A cysteine, set in a helix between a tyrosine and nearby acidic side chains, is the most distinctive residue of this binding site. The target is a CDI immunity protein domain-containing protein from Morganellaceae, and the binder is a nanobody.

Target sequence: MIDSLSWLKKVEQRLINDGAGDLYCLLEVMYKEQKMNFQQFIYDASRGIGCVVSEGLEYVLDQDLDDPSEFDGACFILGDYESSTLSPQKFVELMQVITDSYITEHPENKETIERSMVRLKERYT

Starting nanobody: QVQLVESGGALVQPGGSLRLSCAASGFTVRTAILRWYRQAPGKEREWVAGMIAIISDTSYEDSVKGRFTISRDDARNTVYLQMNSLKPEDTAVYYCNVIRQYEYWGQGTQVTVSS

Predicted complex (target, then binder):
Amino acid sequence: MIDSLSWLKKVEQRLINDGAGDLYCLLEVMYKEQKMNFQQFIYDASRGIGCVVSEGLEYVLDQDLDDPSEFDGACFILGDYESSTLSPQKFVELMQVITDSYITEHPENKETIERSMVRLKERYT
Amino acid sequence: QVQLVESGGALVQPGGSLRLSCAASGFTVRTAILRWYRQAPGKEREWVAGMIAIISDTSYEDSVKGRFTISRDDARNTVYLQMNSLKPEDTAVYYCNVIRQYEYWGQGTQVTVSS
């Protein structure tokens, strides 16, 4: 059964208003290309690892950098260019908003997802 | 500075065709979420068509499927809405909408379908 995008649509305006349209796009493409694995997504982020969703659409976190100490936020890369960067604090804030919306509609694995969200928060705040 | 300029709105008879254009500057349309909305008098603005540009994924509101086509020209940095088999209920102000980091709107272009 194909999951609904309603959990993402509920937070669309919040993400766009906070300058996270690239994060919104990345999640929508992940769903549309049937690559949505939210548990894996949040788990990887909690370890400082971004993802490549499609050719020319990815985001990077500290462990993706040659020098992790140069990390200054979640960087979204569209095409060949850095399109936007969310400060670590803003990224964690918005990932919590997204996670809460997701687990409300998809309570399966809620505990595992919440554990990853806690670890993400500990990593960047 | 992001700027969206719509054009192509006109008075057209039922069954006619019209192509709307949205010229963009300050970002590249190739990597954006592209949308057309419309607002008829006394009604709320409604979504008409969309494209996730980077994967060329298109979607349409049910009442326009098969009649309207969203497209883009990356070299001209322009989004289009081809409207065929126009009906009086398609009468509205049409708005170009783009999402990158933020959301941006054009000023709108009037389409009137009337005998």

All structures and outcomes here are computed, with each edit judged from a predicted complex and nothing measured. Numbering runs sequentially along each chain, without an antibody scheme.

At the start, the nanobody's CDR1 touches target Tyr24, Cys25 and Leu78 and forms a salt bridge to Glu12. CDR2 lies along the target helix from Glu28 to Glu33 and reaches Gly56 and Leu57, while CDR3 meets the stretch from Ile16 to Asp22, plus Ser83 and Ser84. Edited residues always belong to the nanobody, and each trial is compared with the parent, the best design so far.

### Trial 1: position 28

Thr28→Ser trims a CDR1 residue that has no steady contact with the target. Predicted binding is unchanged, and the parent stays. Serine makes no steady contact either, so the missing methyl group probably has little to do here.

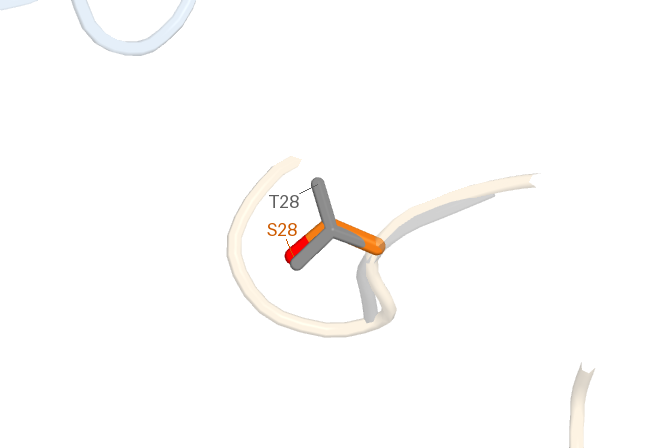
Thr28→Ser, with no target residue close enough to draw; close-ups show old side chains in gray, new ones in orange and target residues in blue. In every panel, a dashed line is a polar contact in that particular model; the text goes by what most predictions agree on, which may be fewer bonds.

### Trial 2: position 30

Arg30→Trp replaces a CDR1 arginine that only grazes target Gly79. The predicted effect is positive, and this becomes the parent. Tryptophan packs against Gly79, plausibly because glycine leaves its backbone exposed for a flat ring to cover.

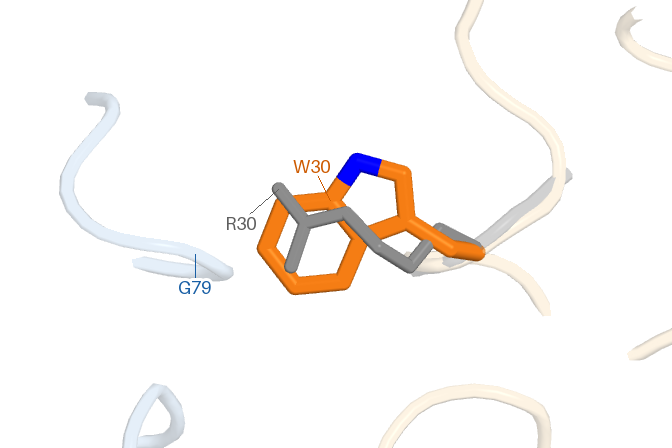
Arg30→Trp beside target Gly79.

### Trial 3: positions 52, 100 and 101

In Ile52→Leu + Arg100→Ile + Gln101→Gly, the CDR2 isoleucine starts against target Glu28 and Lys32. In CDR3, Arg100 hydrogen-bonds to target Asp22 and Ser83, while Gln101 touches Gly19 and Ser84 and makes a backbone bond with Gly21.

The variant ranks higher, and all three edits carry forward. Leu52 keeps the same partners, Ile100 rests on target Leu78, and the Gly101 backbone bonds to both Gly21 and Asp22. Nanobody Ile99 also gains contact with Gly21. CDR3 may be sitting more snugly, though no single edit can be credited.

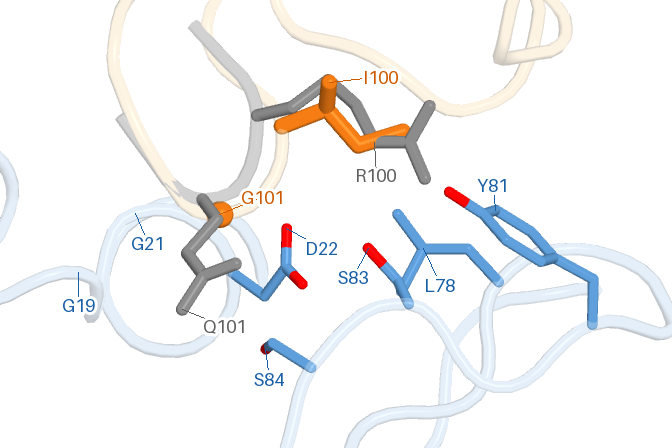
Gln101→Gly and Arg100→Ile near target Gly21, Asp22, Leu78 and Ser83.

### Trial 4: positions 27, 57 and 102

Phe27→Ser + Asp57→Gly + Tyr102→Thr alters all three loops. Phe27 brushes target Tyr81, Asp57 forms a salt bridge with Lys32, and Tyr102 lies on Gly19.

Predicted binding is sharply reduced. Ser27 and Gly57 have no steady partners, and Thr102 just reaches target Ile16. The lost salt bridge is one suspect, but removing Phe27 could also loosen CDR1.

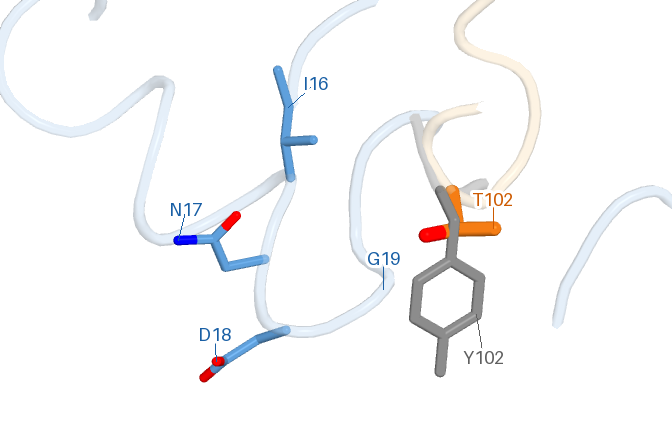
Tyr102→Thr beside target Ile16 and Gly19.

### Trial 5: positions 31, 35 and 54

Before Thr31→Val + Arg35→Lys + Ile54→Leu, the threonine touches target Leu78, the arginine pairs with Glu12, and the isoleucine covers Val29, Gly56 and Leu57.

The result is a much poorer predicted binder. Val31 and Lys35 keep their partners, but Leu54 retains only target Leu57. Thinner packing there may contribute, although the contacts hardly explain so large a drop.

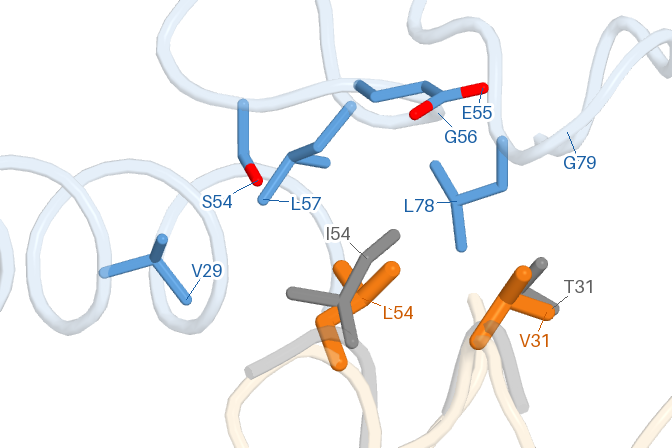
Ile54→Leu and Thr31→Val near target Val29, Gly56, Leu57 and Leu78.

### Trial 6: positions 30, 31 and 100

Trp30→Asn + Thr31→Trp + Ile100→Lys changes a ring now lying on target Gly56 and Gly79, and two residues touching Leu78.

This ranks far lower. Asn30 loses contact, Trp31 spreads over target Gly56, Leu78 and Gly79, and Lys100 stays on Leu78. Shifting the ring along by one position apparently does not compensate, or the charge beside a leucine may be costly.

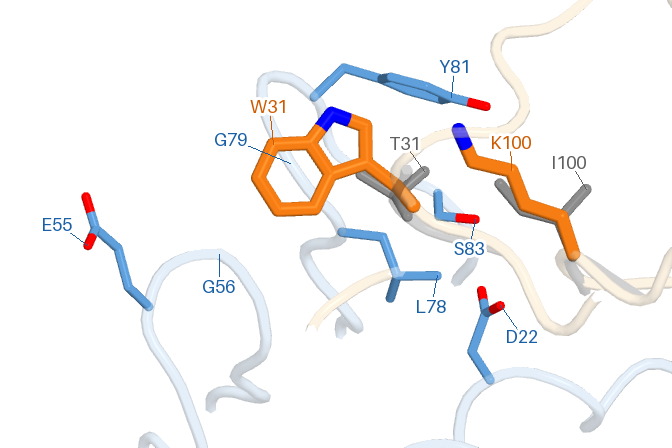
Thr31→Trp and Ile100→Lys around target Gly56, Leu78 and Gly79.

### Trial 7: position 102

Tyr102→Glu swaps the ring on target Gly19 for an acid. Predicted binding stays about the same, so the parent is kept. Glutamate only skims Gly19, suggesting that the tyrosine's packing contributes little.

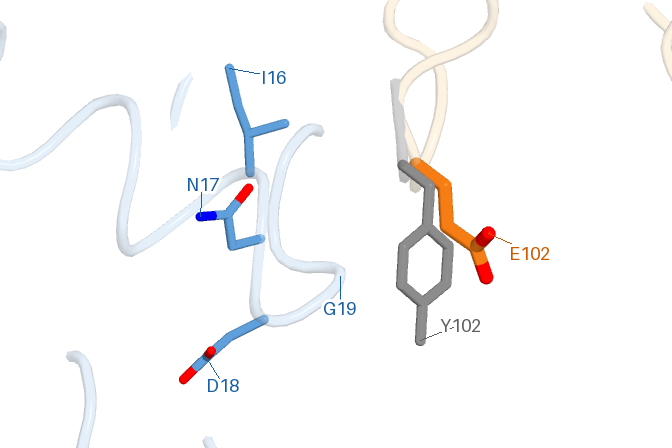
Tyr102→Glu next to target Asp18 and Gly19.

### Trial 8: position 52

Leu52→Ser shortens the side chain that leans on target Glu28 and Lys32. The predicted effect is negative. Serine hydrogen-bonds to Glu28, but an exposed bond competes with water and probably cannot replace leucine's packing on those long side chains.

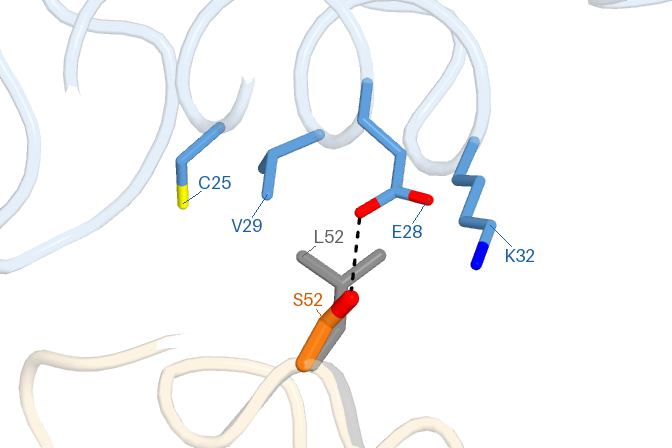
Leu52→Ser facing target Glu28 and Lys32.

### Trial 9: positions 57, 100 and 102

Asp57→Glu + Ile100→Thr + Tyr102→Val edits the partners of target Lys32, Leu78 and Gly19, respectively.

The variant ranks lower. Glu57 preserves the salt bridge, while Thr100 makes only glancing contacts around target Leu78 and Val102 scarcely meets Gly19. Since position 102 has already tolerated losing its ring, weaker packing at 100 is a reasonable guess.

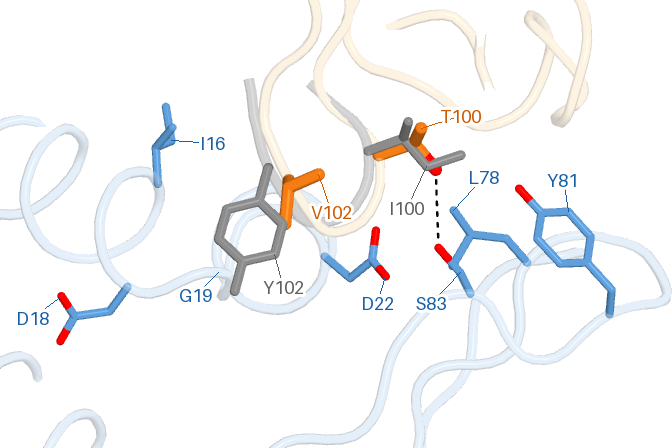
Ile100→Thr and Tyr102→Val near target Gly19, Asp22 and Leu78.

### Trial 10: position 30

Trp30→Ser removes the ring from target Gly56 and Gly79. Predicted binding is reduced. Serine finds no steady contact, which supports the idea that these glycines reward a broad covering surface.

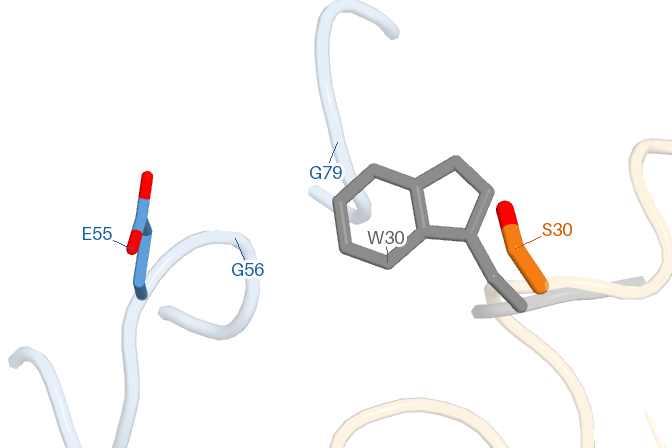
Trp30→Ser opposite target Gly56 and Gly79.

### Trial 11: positions 55, 101 and 102

With Ile55→Tyr + Gly101→Tyr + Tyr102→Leu, the outgoing residues touch target Val29 and Glu33, the Gly21–Asp22 stretch, and Gly19, in that order.

The predicted effect is strongly negative. No reliable binding arrangement emerges, so new contacts cannot be read. A ring at 101 might crowd the close backbone approach, but the other edits could share the blame.

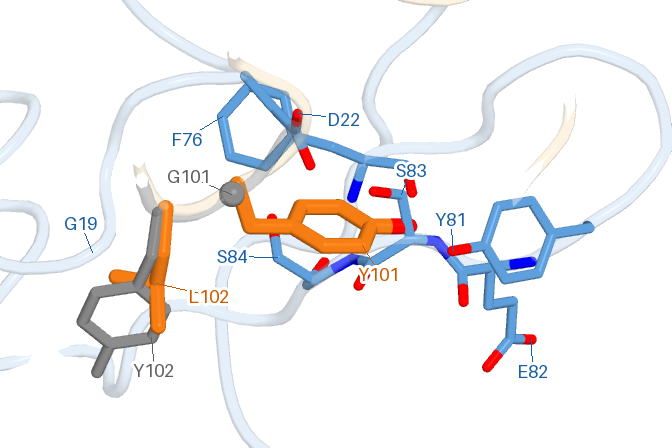
Gly101→Tyr and Tyr102→Leu, laid onto the parent's pose near target Gly19, Asp22 and Ser83.

### Trial 12: positions 28, 54 and 102

Thr28→Ser + Ile54→Phe + Tyr102→Asn involves a threonine without steady partners, the isoleucine on target Val29, Gly56 and Leu57, and the tyrosine on Gly19.

This is a better predicted binder and becomes the parent. Phe54 spans target Cys25, Gly56, Leu57 and Leu78, while nanobody Leu52 trades Lys32 for Val29. Ser28 and Asn102 lightly touch target Tyr81 and Gly19. Earlier single edits at 28 and 102 were neutral, so the ring filling a hydrophobic patch is the likeliest cause, though it is not tested alone.

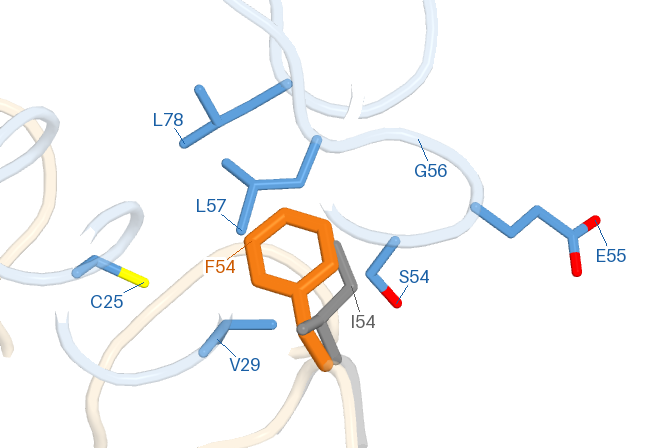
Ile54→Phe among target Cys25, Val29, Gly56, Leu57 and Leu78.

### Trial 13: positions 28, 100 and 101

Ser28→Glu + Ile100→Val + Gly101→His changes a light contact with target Tyr81, the packing on Leu78, and the glycine bonded to Gly21 and Asp22.

Predicted binding is greatly reduced. The new glutamate has no steady partner, and Val100 loses target Leu78 while gaining a backbone bond to Asp22. His101 keeps the glycine's bonds, so lost packing or strain from its side chain may be responsible.

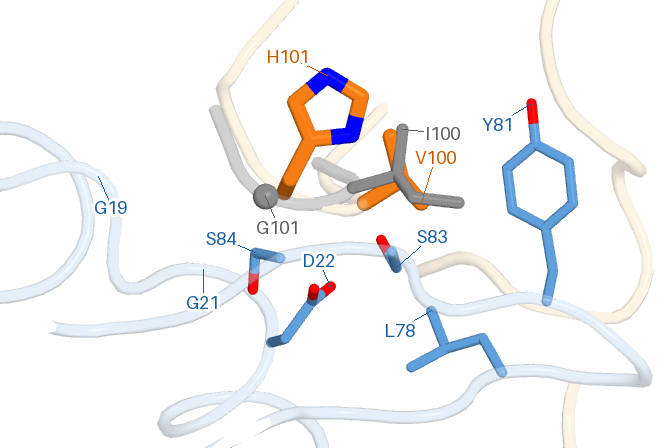
Gly101→His and Ile100→Val near target Gly21, Asp22 and Leu78.

### Trial 14: position 52

Leu52→Ile restores the original residue where leucine now touches target Glu28 and Val29. It ranks far lower. Isoleucine contacts Glu28 and Lys32 but misses Val29. Branching closer to the backbone may fit poorly in this parent, though the drop is large for so modest a contact change.

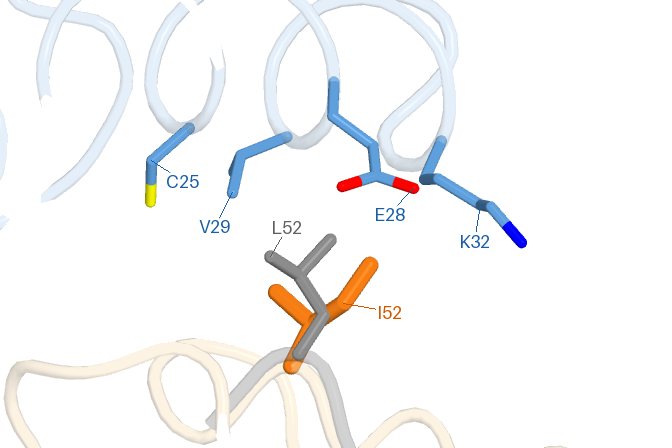
Leu52→Ile beside target Glu28, Val29 and Lys32.

### Trial 15: positions 35, 52 and 101

Arg35→His + Leu52→Arg + Gly101→Thr replaces the residues that meet target Glu12, Glu28 and Val29, and Gly21 and Asp22, respectively.

A far poorer predicted binder results, with no dependable placement on the target. Histidine is short and mostly uncharged for a salt bridge, arginine brings charge near target Lys32, and threonine adds bulk at 101. Any of these could matter.

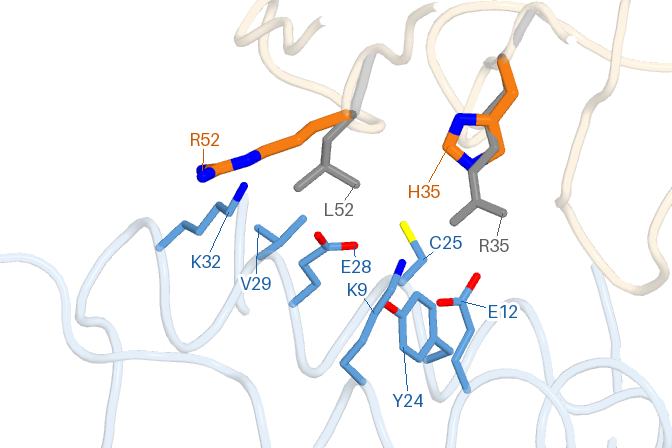
Leu52→Arg and Arg35→His, laid onto the parent's pose near target Glu12, Glu28 and Lys32.

### Trial 16: positions 52, 54 and 100

Leu52→Ile + Phe54→Ile + Ile100→Arg reverts the residues on target Glu28 and Val29, on the patch around Cys25, and on Leu78.

The predicted effect is negative. Ile52 again favors target Lys32 over Val29, Ile54 keeps only Leu57, and Arg100 touches Leu78 and bonds to Ser83. Nanobody Ile55 picks up Val29. The loss is milder than with Leu52→Ile alone, hinting that the fit at 52 depends on its neighbors.

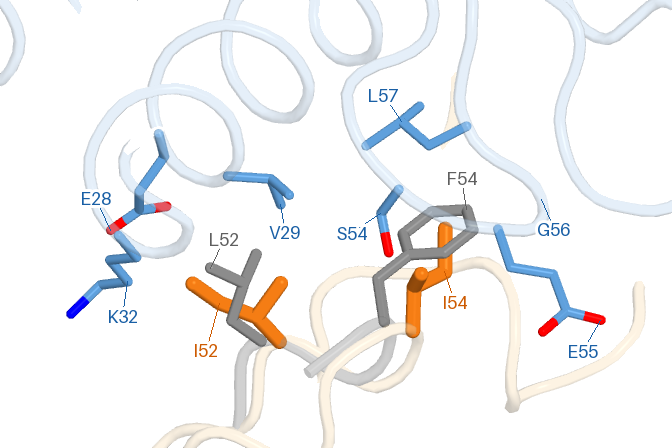
Phe54→Ile and Leu52→Ile near target Glu28, Val29, Lys32 and Leu57.

### Trial 17: position 57

Asp57→Trp replaces the acid paired with target Lys32. Predicted binding is much reduced. Tryptophan lies across target Glu28, Val29, Lys32 and Glu33, hydrogen-bonding to the last, but the nanobody shifts. Although Leu52 gains target Cys25, CDR1 loses packing on Gly79, Leu78 and Tyr24. The local gain seems to cost both the salt bridge and the wider fit.

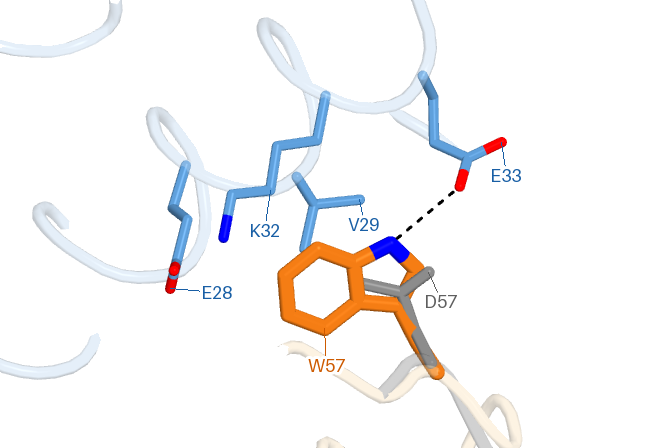
Asp57→Trp near target Glu28, Val29, Lys32 and Glu33, with the parent laid onto the new pose.

### Trial 18: position 101

Gly101→Asp adds a side chain where the backbone bonds to target Gly21 and Asp22. The variant ranks far lower and has no trustworthy bound arrangement. Repulsion from Asp22 is possible, but tyrosine, histidine and threonine here also appeared in much poorer variants, so limited room is the more general inference.

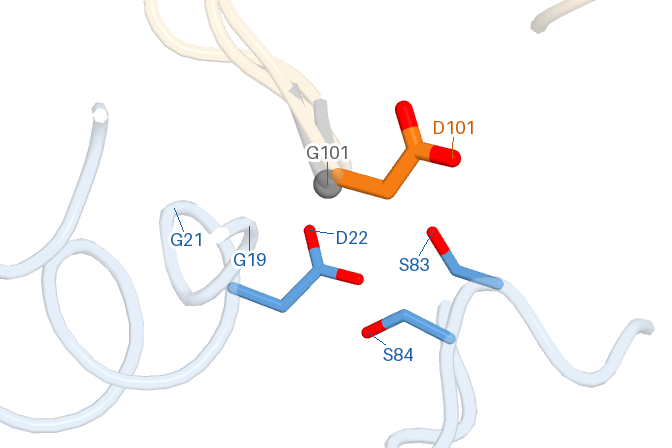
Gly101→Asp, laid onto the parent's pose near target Gly21 and Asp22.

### Trial 19: positions 33, 99 and 102

In Ile33→Val + Ile99→Met + Asn102→Ser, the old residues touch target Tyr24 and Cys25, Ile16 and Gly21, and, faintly, Gly19.

The predicted effect is strongly negative. Val33 loses target Tyr24, which Met99 now reaches, and Ser102 has no steady partner. Nanobody Leu52 slips from Val29 to Lys32. The packing along this helix may be disturbed, though the edits cannot be separated.

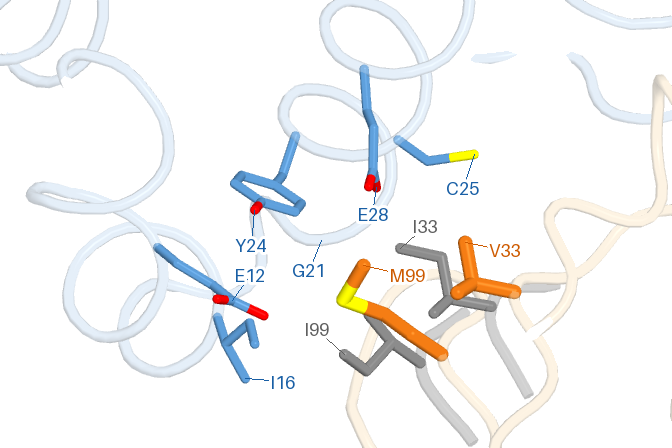
Ile99→Met and Ile33→Val around target Ile16, Gly21, Tyr24 and Cys25.

### The resulting design

The best design comes from trial 12 and carries Thr28→Ser + Arg30→Trp + Ile52→Leu + Ile54→Phe + Arg100→Ile + Gln101→Gly + Tyr102→Asn. It ranks far higher than the start, with a confidently predicted interface.

Final nanobody: QVQLVESGGALVQPGGSLRLSCAASGFSVWTAILRWYRQAPGKEREWVAGMLAFISDTSYEDSVKGRFTISRDDARNTVYLQMNSLKPEDTAVYYCNVIIGNEYWGQGTQVTVSS

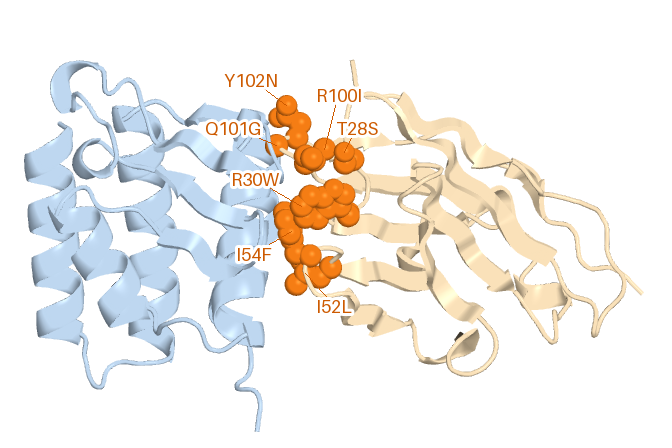
The final complex, with the target in pale blue, the nanobody in pale orange and side chains that differ from the start as orange spheres.

### What the target wants

The predictions favor hydrophobic cover at the center of the site: nanobody Phe54 over target Cys25, Leu57 and Leu78, Ile100 on Leu78, Leu52 against Glu28 and Val29, and the broad ring of Trp30 over Gly79. They also favor glycine at 101, whose backbone bonds to target Gly21 and Asp22. Single edits support the choices at 30, 52 and 101, while 54 and 100 rest on combined edits.

The best design also retains salt bridges from nanobody Arg35 to target Glu12 and from Asp57 to Lys32, along with packing by Thr31, Ile33, Ile55 and Ile99. Of these, only Asp57 is tested alone. Nanobody positions 28 and 102 appear more forgiving.

The predictions argue against small polar residues at 30 or 52, isoleucine at 52 alongside Phe54, side chains at 101, and bulk at 57 that wins local contacts while displacing the rest of the nanobody.